Biochemist: The target is a DUF982 domain-containing protein from Neorhizobium.

Target sequence: MPWKRVPAYIAGVQWGTPVAVRIGYGSPKMIENAADGLEFLERRWPPERDKQYQAAKQACEGALFHSRSSSVAREAFIAAAIEAYVLA

Starting minibinder: NKLKKKIIKFLGAKSKKEVKEAEKFLKTIGKTALKVIEKKAKKAKKKGKSEKKVIKKAGRALNPNFRAFLKSNQ

Structural biologist: Nothing here is measured in a lab; the structures and the effects are all computed.

Biochemist: The first candidate changes the binder's threonine 32 to alanine. What happens?

Structural biologist: Thr32, in helix 3, rests against the target's Ala79. The substitution is predicted to be harmless. Alanine only grazes Ala79 and the target's Gln52, so threonine's contact probably adds little. The starting design remains the template, the best so far, on which each candidate is built.

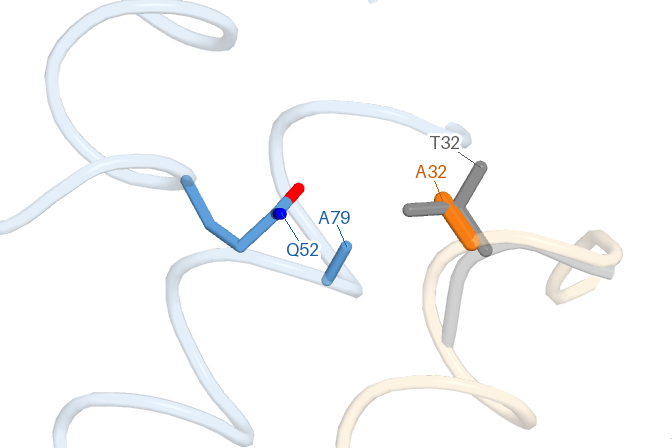
Threonine 32 to alanine near Gln52 and Ala79, with the old side chain gray, the new one orange and target residues blue. Each close-up shows one of several predicted models, with close polar atoms joined by dashes; the text goes by what most predictions agree on, which may be fewer bonds.

Biochemist: What about threonine 32 to asparagine with alanine 33 to valine?

Structural biologist: Both original residues touch the target's Ala79. Computed binding goes down sharply. Val33 meets the target's Glu75 and Ala79, but the binder shifts, losing its hold on Arg74 and the contacts made by its own Ile29 and Ile37. Valine may be too bulky here, though asparagine could share the blame.

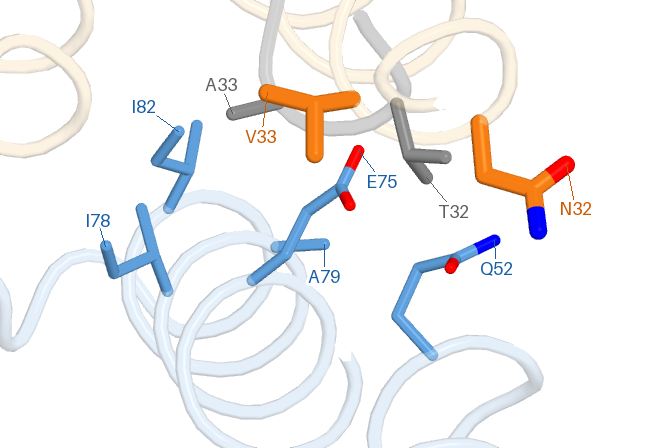
Threonine 32 to asparagine and alanine 33 to valine, with target Gln52, Glu75, Ile78, Ala79 and Ile82.

Biochemist: And isoleucine 29 to lysine?

Structural biologist: Ile29, in helix 2, lies against the target's Ile78. This candidate is predicted to bind far worse, and it has no reliable placement on the target. A charge is probably unwelcome in that hydrophobic contact.

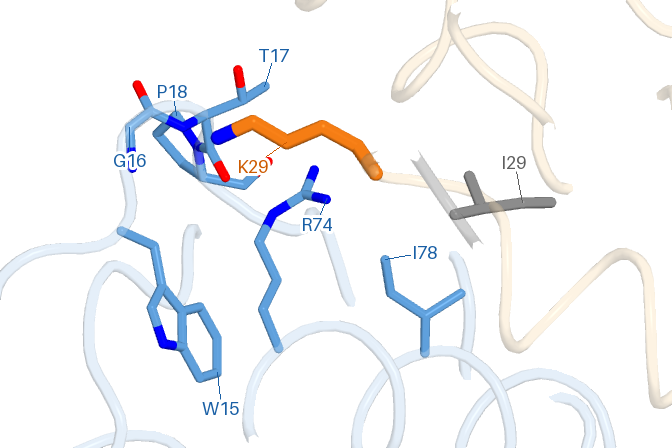
Isoleucine 29 to lysine, laid onto the template's pose, with target residues including Arg74 and Ile78.

Biochemist: How does leucine 62 to valine fare?

Structural biologist: Leu62, in helix 4, leans on the target's Leu87. Valine is predicted to impair binding severely. It still reaches Leu87, so the contacts don't explain the loss. Its branching next to the backbone may suit this stretch of helix poorly.

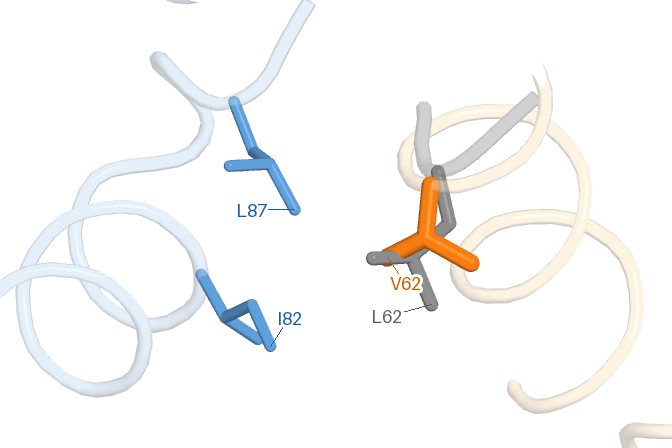
Leucine 62 to valine, with target Ile82 and Leu87.

Biochemist: Suppose we change leucine 62 to alanine and proline 64 to asparagine?

Structural biologist: These helix 4 residues contact the target's Leu87 and Ala88, respectively. Together the substitutions are predicted to be very harmful. Ala62 only brushes Leu87, while Asn64 stays against Ala88. Reduced hydrophobic contact is a possible cause, but the two effects can't be separated.

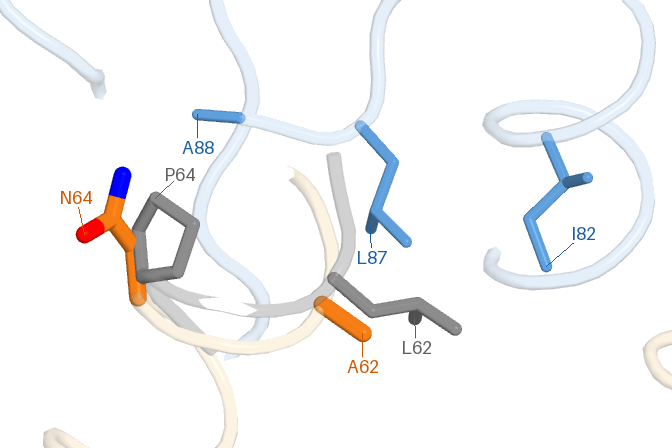
Leucine 62 to alanine and proline 64 to asparagine, with target Ile82, Leu87 and Ala88.

Biochemist: What comes of glycine 30 to serine with proline 64 to isoleucine?

Structural biologist: Gly30, in a loop, just skims the target's Glu75, and Pro64 touches its Ala88. Computed binding goes down steeply, and the binder's position becomes uncertain. The loop may need glycine's backbone freedom, although either substitution could be responsible.

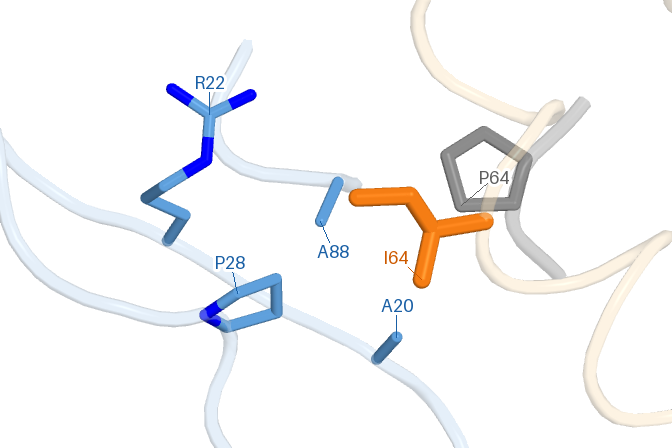
Proline 64 to isoleucine, with target Ala20, Arg22, Pro28 and Ala88.

Biochemist: Take isoleucine 29 to lysine, isoleucine 37 to phenylalanine, lysine 57 to tryptophan and asparagine 65 to methionine together.

Structural biologist: In order, the original residues contact the target's Ile78, Ile82, Tyr85 and Ala20, with Asn65 hydrogen bonding to the Ala20 backbone. The combination is predicted to bind much worse, with no dependable arrangement of the complex. Lys29 does that alone, so we learn little about the others.

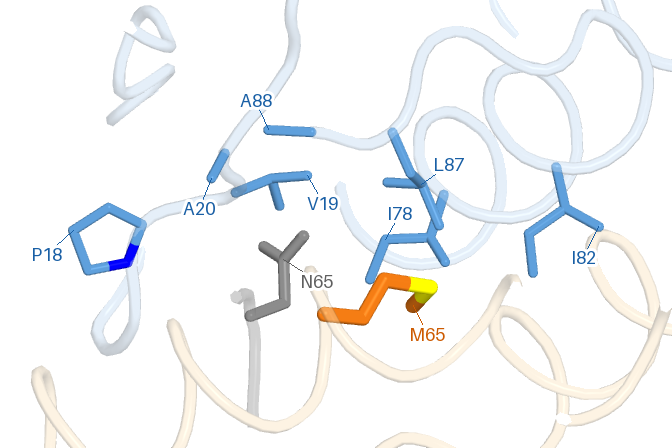
Asparagine 65 to methionine, laid onto the template's pose, with target residues including Ala20, Leu87 and Ala88.

Biochemist: How about alanine 58 to isoleucine with proline 64 to isoleucine?

Structural biologist: Ala58, in helix 4, has no consistent partner on the target, while Pro64 meets Ala88. The pair is predicted to improve binding and becomes the template. Ile58 reaches the target's Ile82 and Tyr85, and Ile64 keeps Ala88. The binder's Ala61 now meets Leu87 and its Ser72 hydrogen bonds to Thr17, though its Lys40 loses a hydrogen bond to Tyr85. Filling space beside hydrophobic side chains plausibly helps, but neither substitution is tested alone.

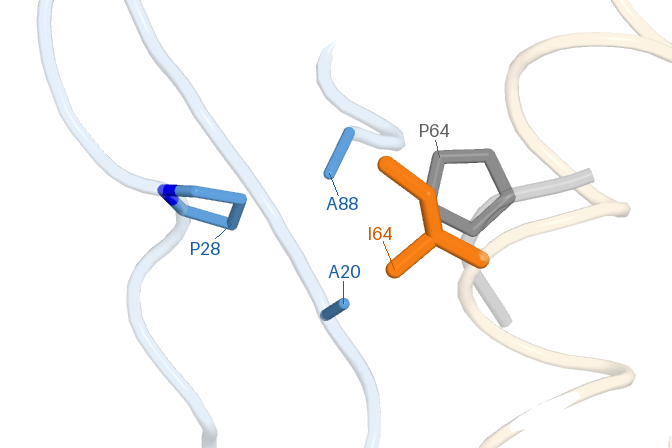
Proline 64 to isoleucine, with target Ala20, Pro28 and Ala88.

Biochemist: And alanine 61 to glycine?

Structural biologist: Ala61 sits in helix 4 against the target's Leu87. Computed binding goes up, and Gly61 joins the template. Glycine only grazes Leu87 and Ala88, but the binder's Asn65 gains contact with Leu87, while its Ser72 trades the hydrogen bond to Thr17 for simple contact. Removing the methyl group may let the helix settle closer.

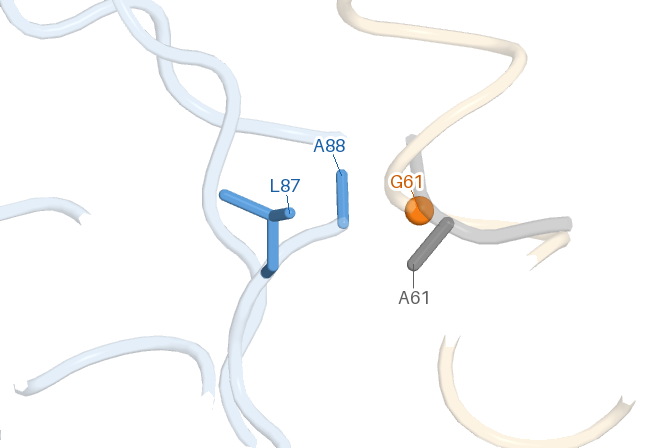
Alanine 61 to glycine, with target Leu87 and Ala88.

Biochemist: What about lysine 40 to glycine with glycine 61 to isoleucine?

Structural biologist: Lys40, in helix 3, lies along the target's Glu83 and Tyr85 and hydrogen bonds to the Glu83 backbone. Gly61 skims Leu87 and Ala88. This is predicted to impair binding greatly. Gly40 gives up lysine's contacts. Ile61 reaches the target's Val21 and Tyr85, but the binder's Ile58 and Leu62 lose their partners. Bulk at 61 may wedge the surfaces apart, though Gly40 could also contribute.

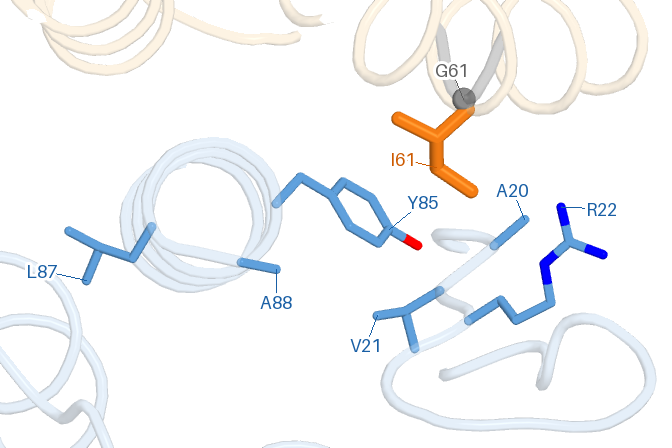
Glycine 61 to isoleucine, with target residues including Val21, Tyr85 and Leu87.

Biochemist: What do lysine 39 to arginine and lysine 40 to leucine do?

Structural biologist: Lys39 makes no lasting target contact, and its neighbor Lys40 engages Glu83 and Tyr85. Computed binding is essentially unchanged, so the template stays. Arg39 brushes the target's Gln52 and Glu83, while Leu40 rests on Ile82 and Tyr85. Hydrophobic contact may make up for the lost hydrogen bond.

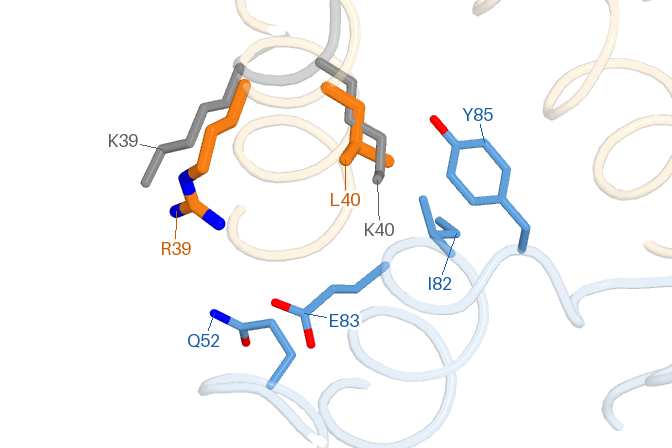
Lysine 39 to arginine and lysine 40 to leucine, with target Gln52, Ile82, Glu83 and Tyr85.

Biochemist: Consider threonine 28 to aspartate, alanine 33 to serine, leucine 62 to alanine and alanine 68 to leucine.

Structural biologist: Thr28, in helix 2, makes a backbone hydrogen bond to the target's Arg74. Ala33 touches Ala79, Leu62 touches Leu87, and Ala68, in helix 4, grazes Thr17 and Met30. The set is predicted to be helpful, and all four enter the template.

Asp28 forms a salt bridge with Arg74, Ser33 hydrogen bonds to the Ala79 backbone, Ala62 keeps Leu87, and Leu68 lies against Met30. The binder's Ile64 adds the target's Ala20 and Pro28, and its Asn65 gains a backbone hydrogen bond with Ala88. Better polar pairing and wider hydrophobic contact could both matter, but no substitution earns individual credit.

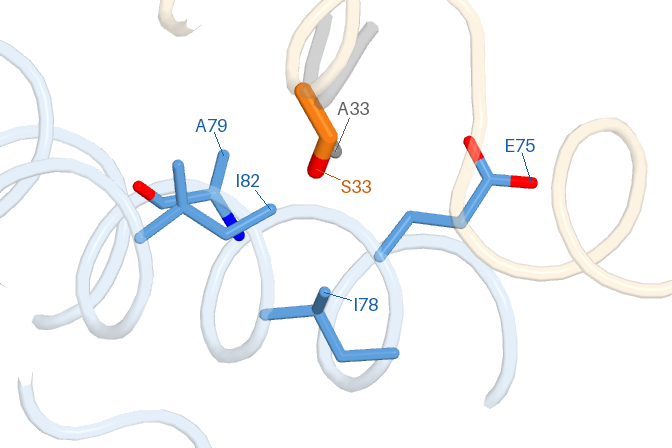
Alanine 33 to serine, with target Glu75, Ile78, Ala79 and Ile82.

Biochemist: And lysine 40 to tyrosine, isoleucine 58 to methionine, alanine 62 to phenylalanine and serine 72 to aspartate?

Structural biologist: On the target, Lys40 engages Glu83 and Tyr85, Ile58 meets Ile82 and Tyr85, Ala62 meets Leu87, and Ser72 hydrogen bonds to Thr17. This candidate is predicted to bind worse. Met58 and Asp72 preserve their contacts and Phe62 adds Ile82, but Tyr40 only touches Glu83. The binder's Val36 loses Ile82, and its Ile64 loses Ala20 and Pro28. The aromatic rings may push their neighbors out of place.

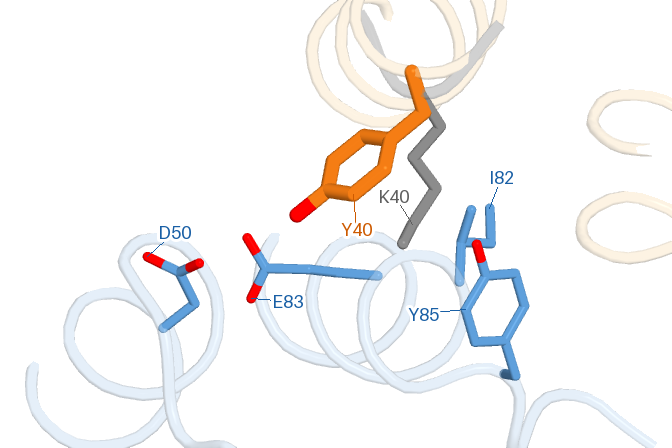
Lysine 40 to tyrosine, with target Asp50, Ile82, Glu83 and Tyr85.

Biochemist: How does asparagine 65 to arginine fare?

Structural biologist: Asn65, in helix 4, hydrogen bonds to the backbone of the target's Ala20 and Ala88 and touches Leu87. Arginine is predicted to be severely harmful. It finds no stable partner, and the binder's Ile64 loses its contacts too. A long, charged side chain probably cannot fit where the compact amide does.

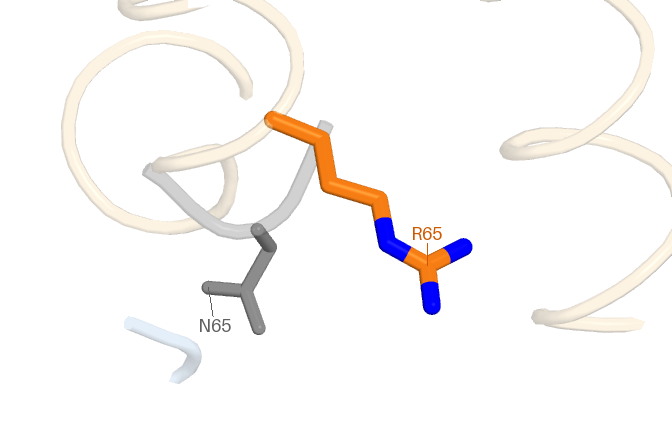
Asparagine 65 to arginine, with the template laid onto the new pose and no target residue close enough to draw.

Biochemist: What about serine 33 to lysine?

Structural biologist: Ser33 hydrogen bonds to the backbone of the target's Ala79. Computed binding goes down a long way. Lysine forms a salt bridge with the target's Glu75 and touches Ile78, Ala79 and Ile82, yet the binder's Asp28, Ile29 and Thr32 lose their partners. As the valine candidate also suggests, there seems to be room only for a small residue.

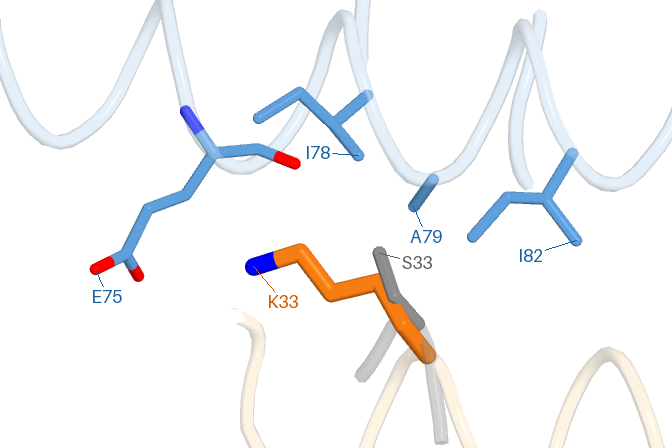
Serine 33 to lysine, with target Glu75, Ile78, Ala79 and Ile82.

Biochemist: And isoleucine 29 to leucine, lysine 57 to valine, alanine 62 to serine and phenylalanine 69 to leucine?

Structural biologist: The originals touch the target's Ile78, Tyr85, Leu87 and, faintly, Thr17, respectively. The group is predicted to impair binding heavily. Leu29 meets Ile82 instead of Ile78, Val57 keeps Tyr85, Ser62 only skims Leu87 and Ala88, and Leu69 has no regular contact. Poorer coverage of Ile78 and Leu87 may be responsible, but nothing isolates the cause.

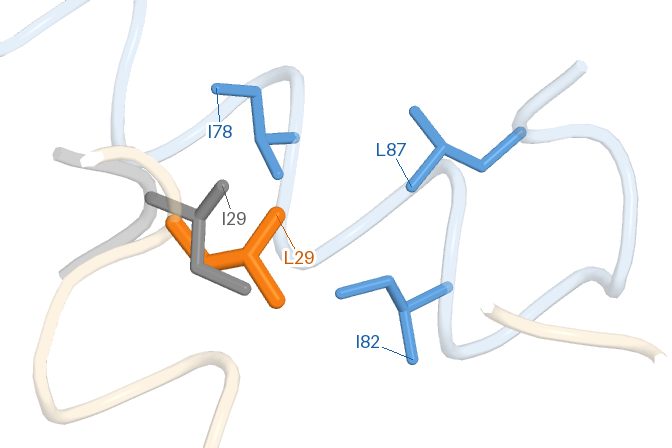
Isoleucine 29 to leucine, with target Ile78, Ile82 and Leu87.

Biochemist: Which design is best overall?

Structural biologist: The template carrying Asp28, Ser33, Ile58, Gly61, Ala62, Ile64 and Leu68. It is predicted to bind far better than the start, with a confidently modelled interface.

Final sequence: NKLKKKIIKFLGAKSKKEVKEAEKFLKDIGKTSLKVIEKKAKKAKKKGKSEKKVIKKIGRGANINFRLFLKSNQ

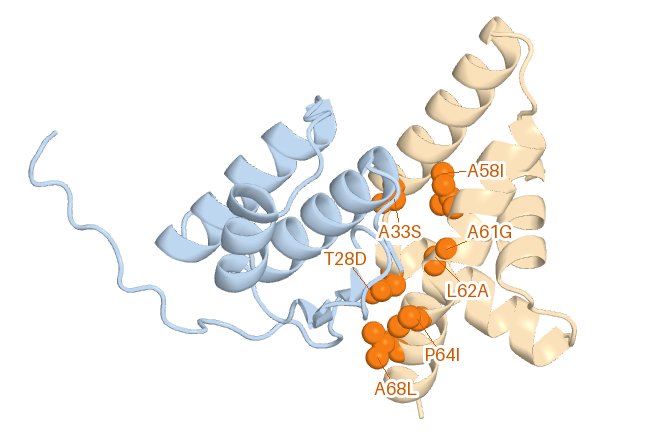
The final complex, with the target pale blue, the binder pale orange and side chains that differ from the start as orange spheres.

Biochemist: So what does this target want from a binder?

Structural biologist: The predictions favor hydrophobic cover for the target's Ile78, Ile82 and Tyr85, supplied by the binder's Ile29, Val36, Ile37 and Ile58. Further along, binder Ala62 meets Leu87, Ile64 spans Ala20, Pro28 and Ala88, and Leu68 covers Met30.

They also favor compact polar residues on the binder: Asn65 against the target's backbone, Ser33 at Ala79, Ser72 at Thr17, and Asp28 opposite Arg74. Position 61 does best as glycine, while 32 tolerates alanine and 40 accepts leucine, at least beside Arg39. Several of these preferences rest on grouped substitutions, so they are less certain.

The predictions argue against lysine at 29, valine at 62, arginine at 65, and bulk at 33 and probably 61. Even a new salt bridge can be a poor trade when the contacts around it are lost.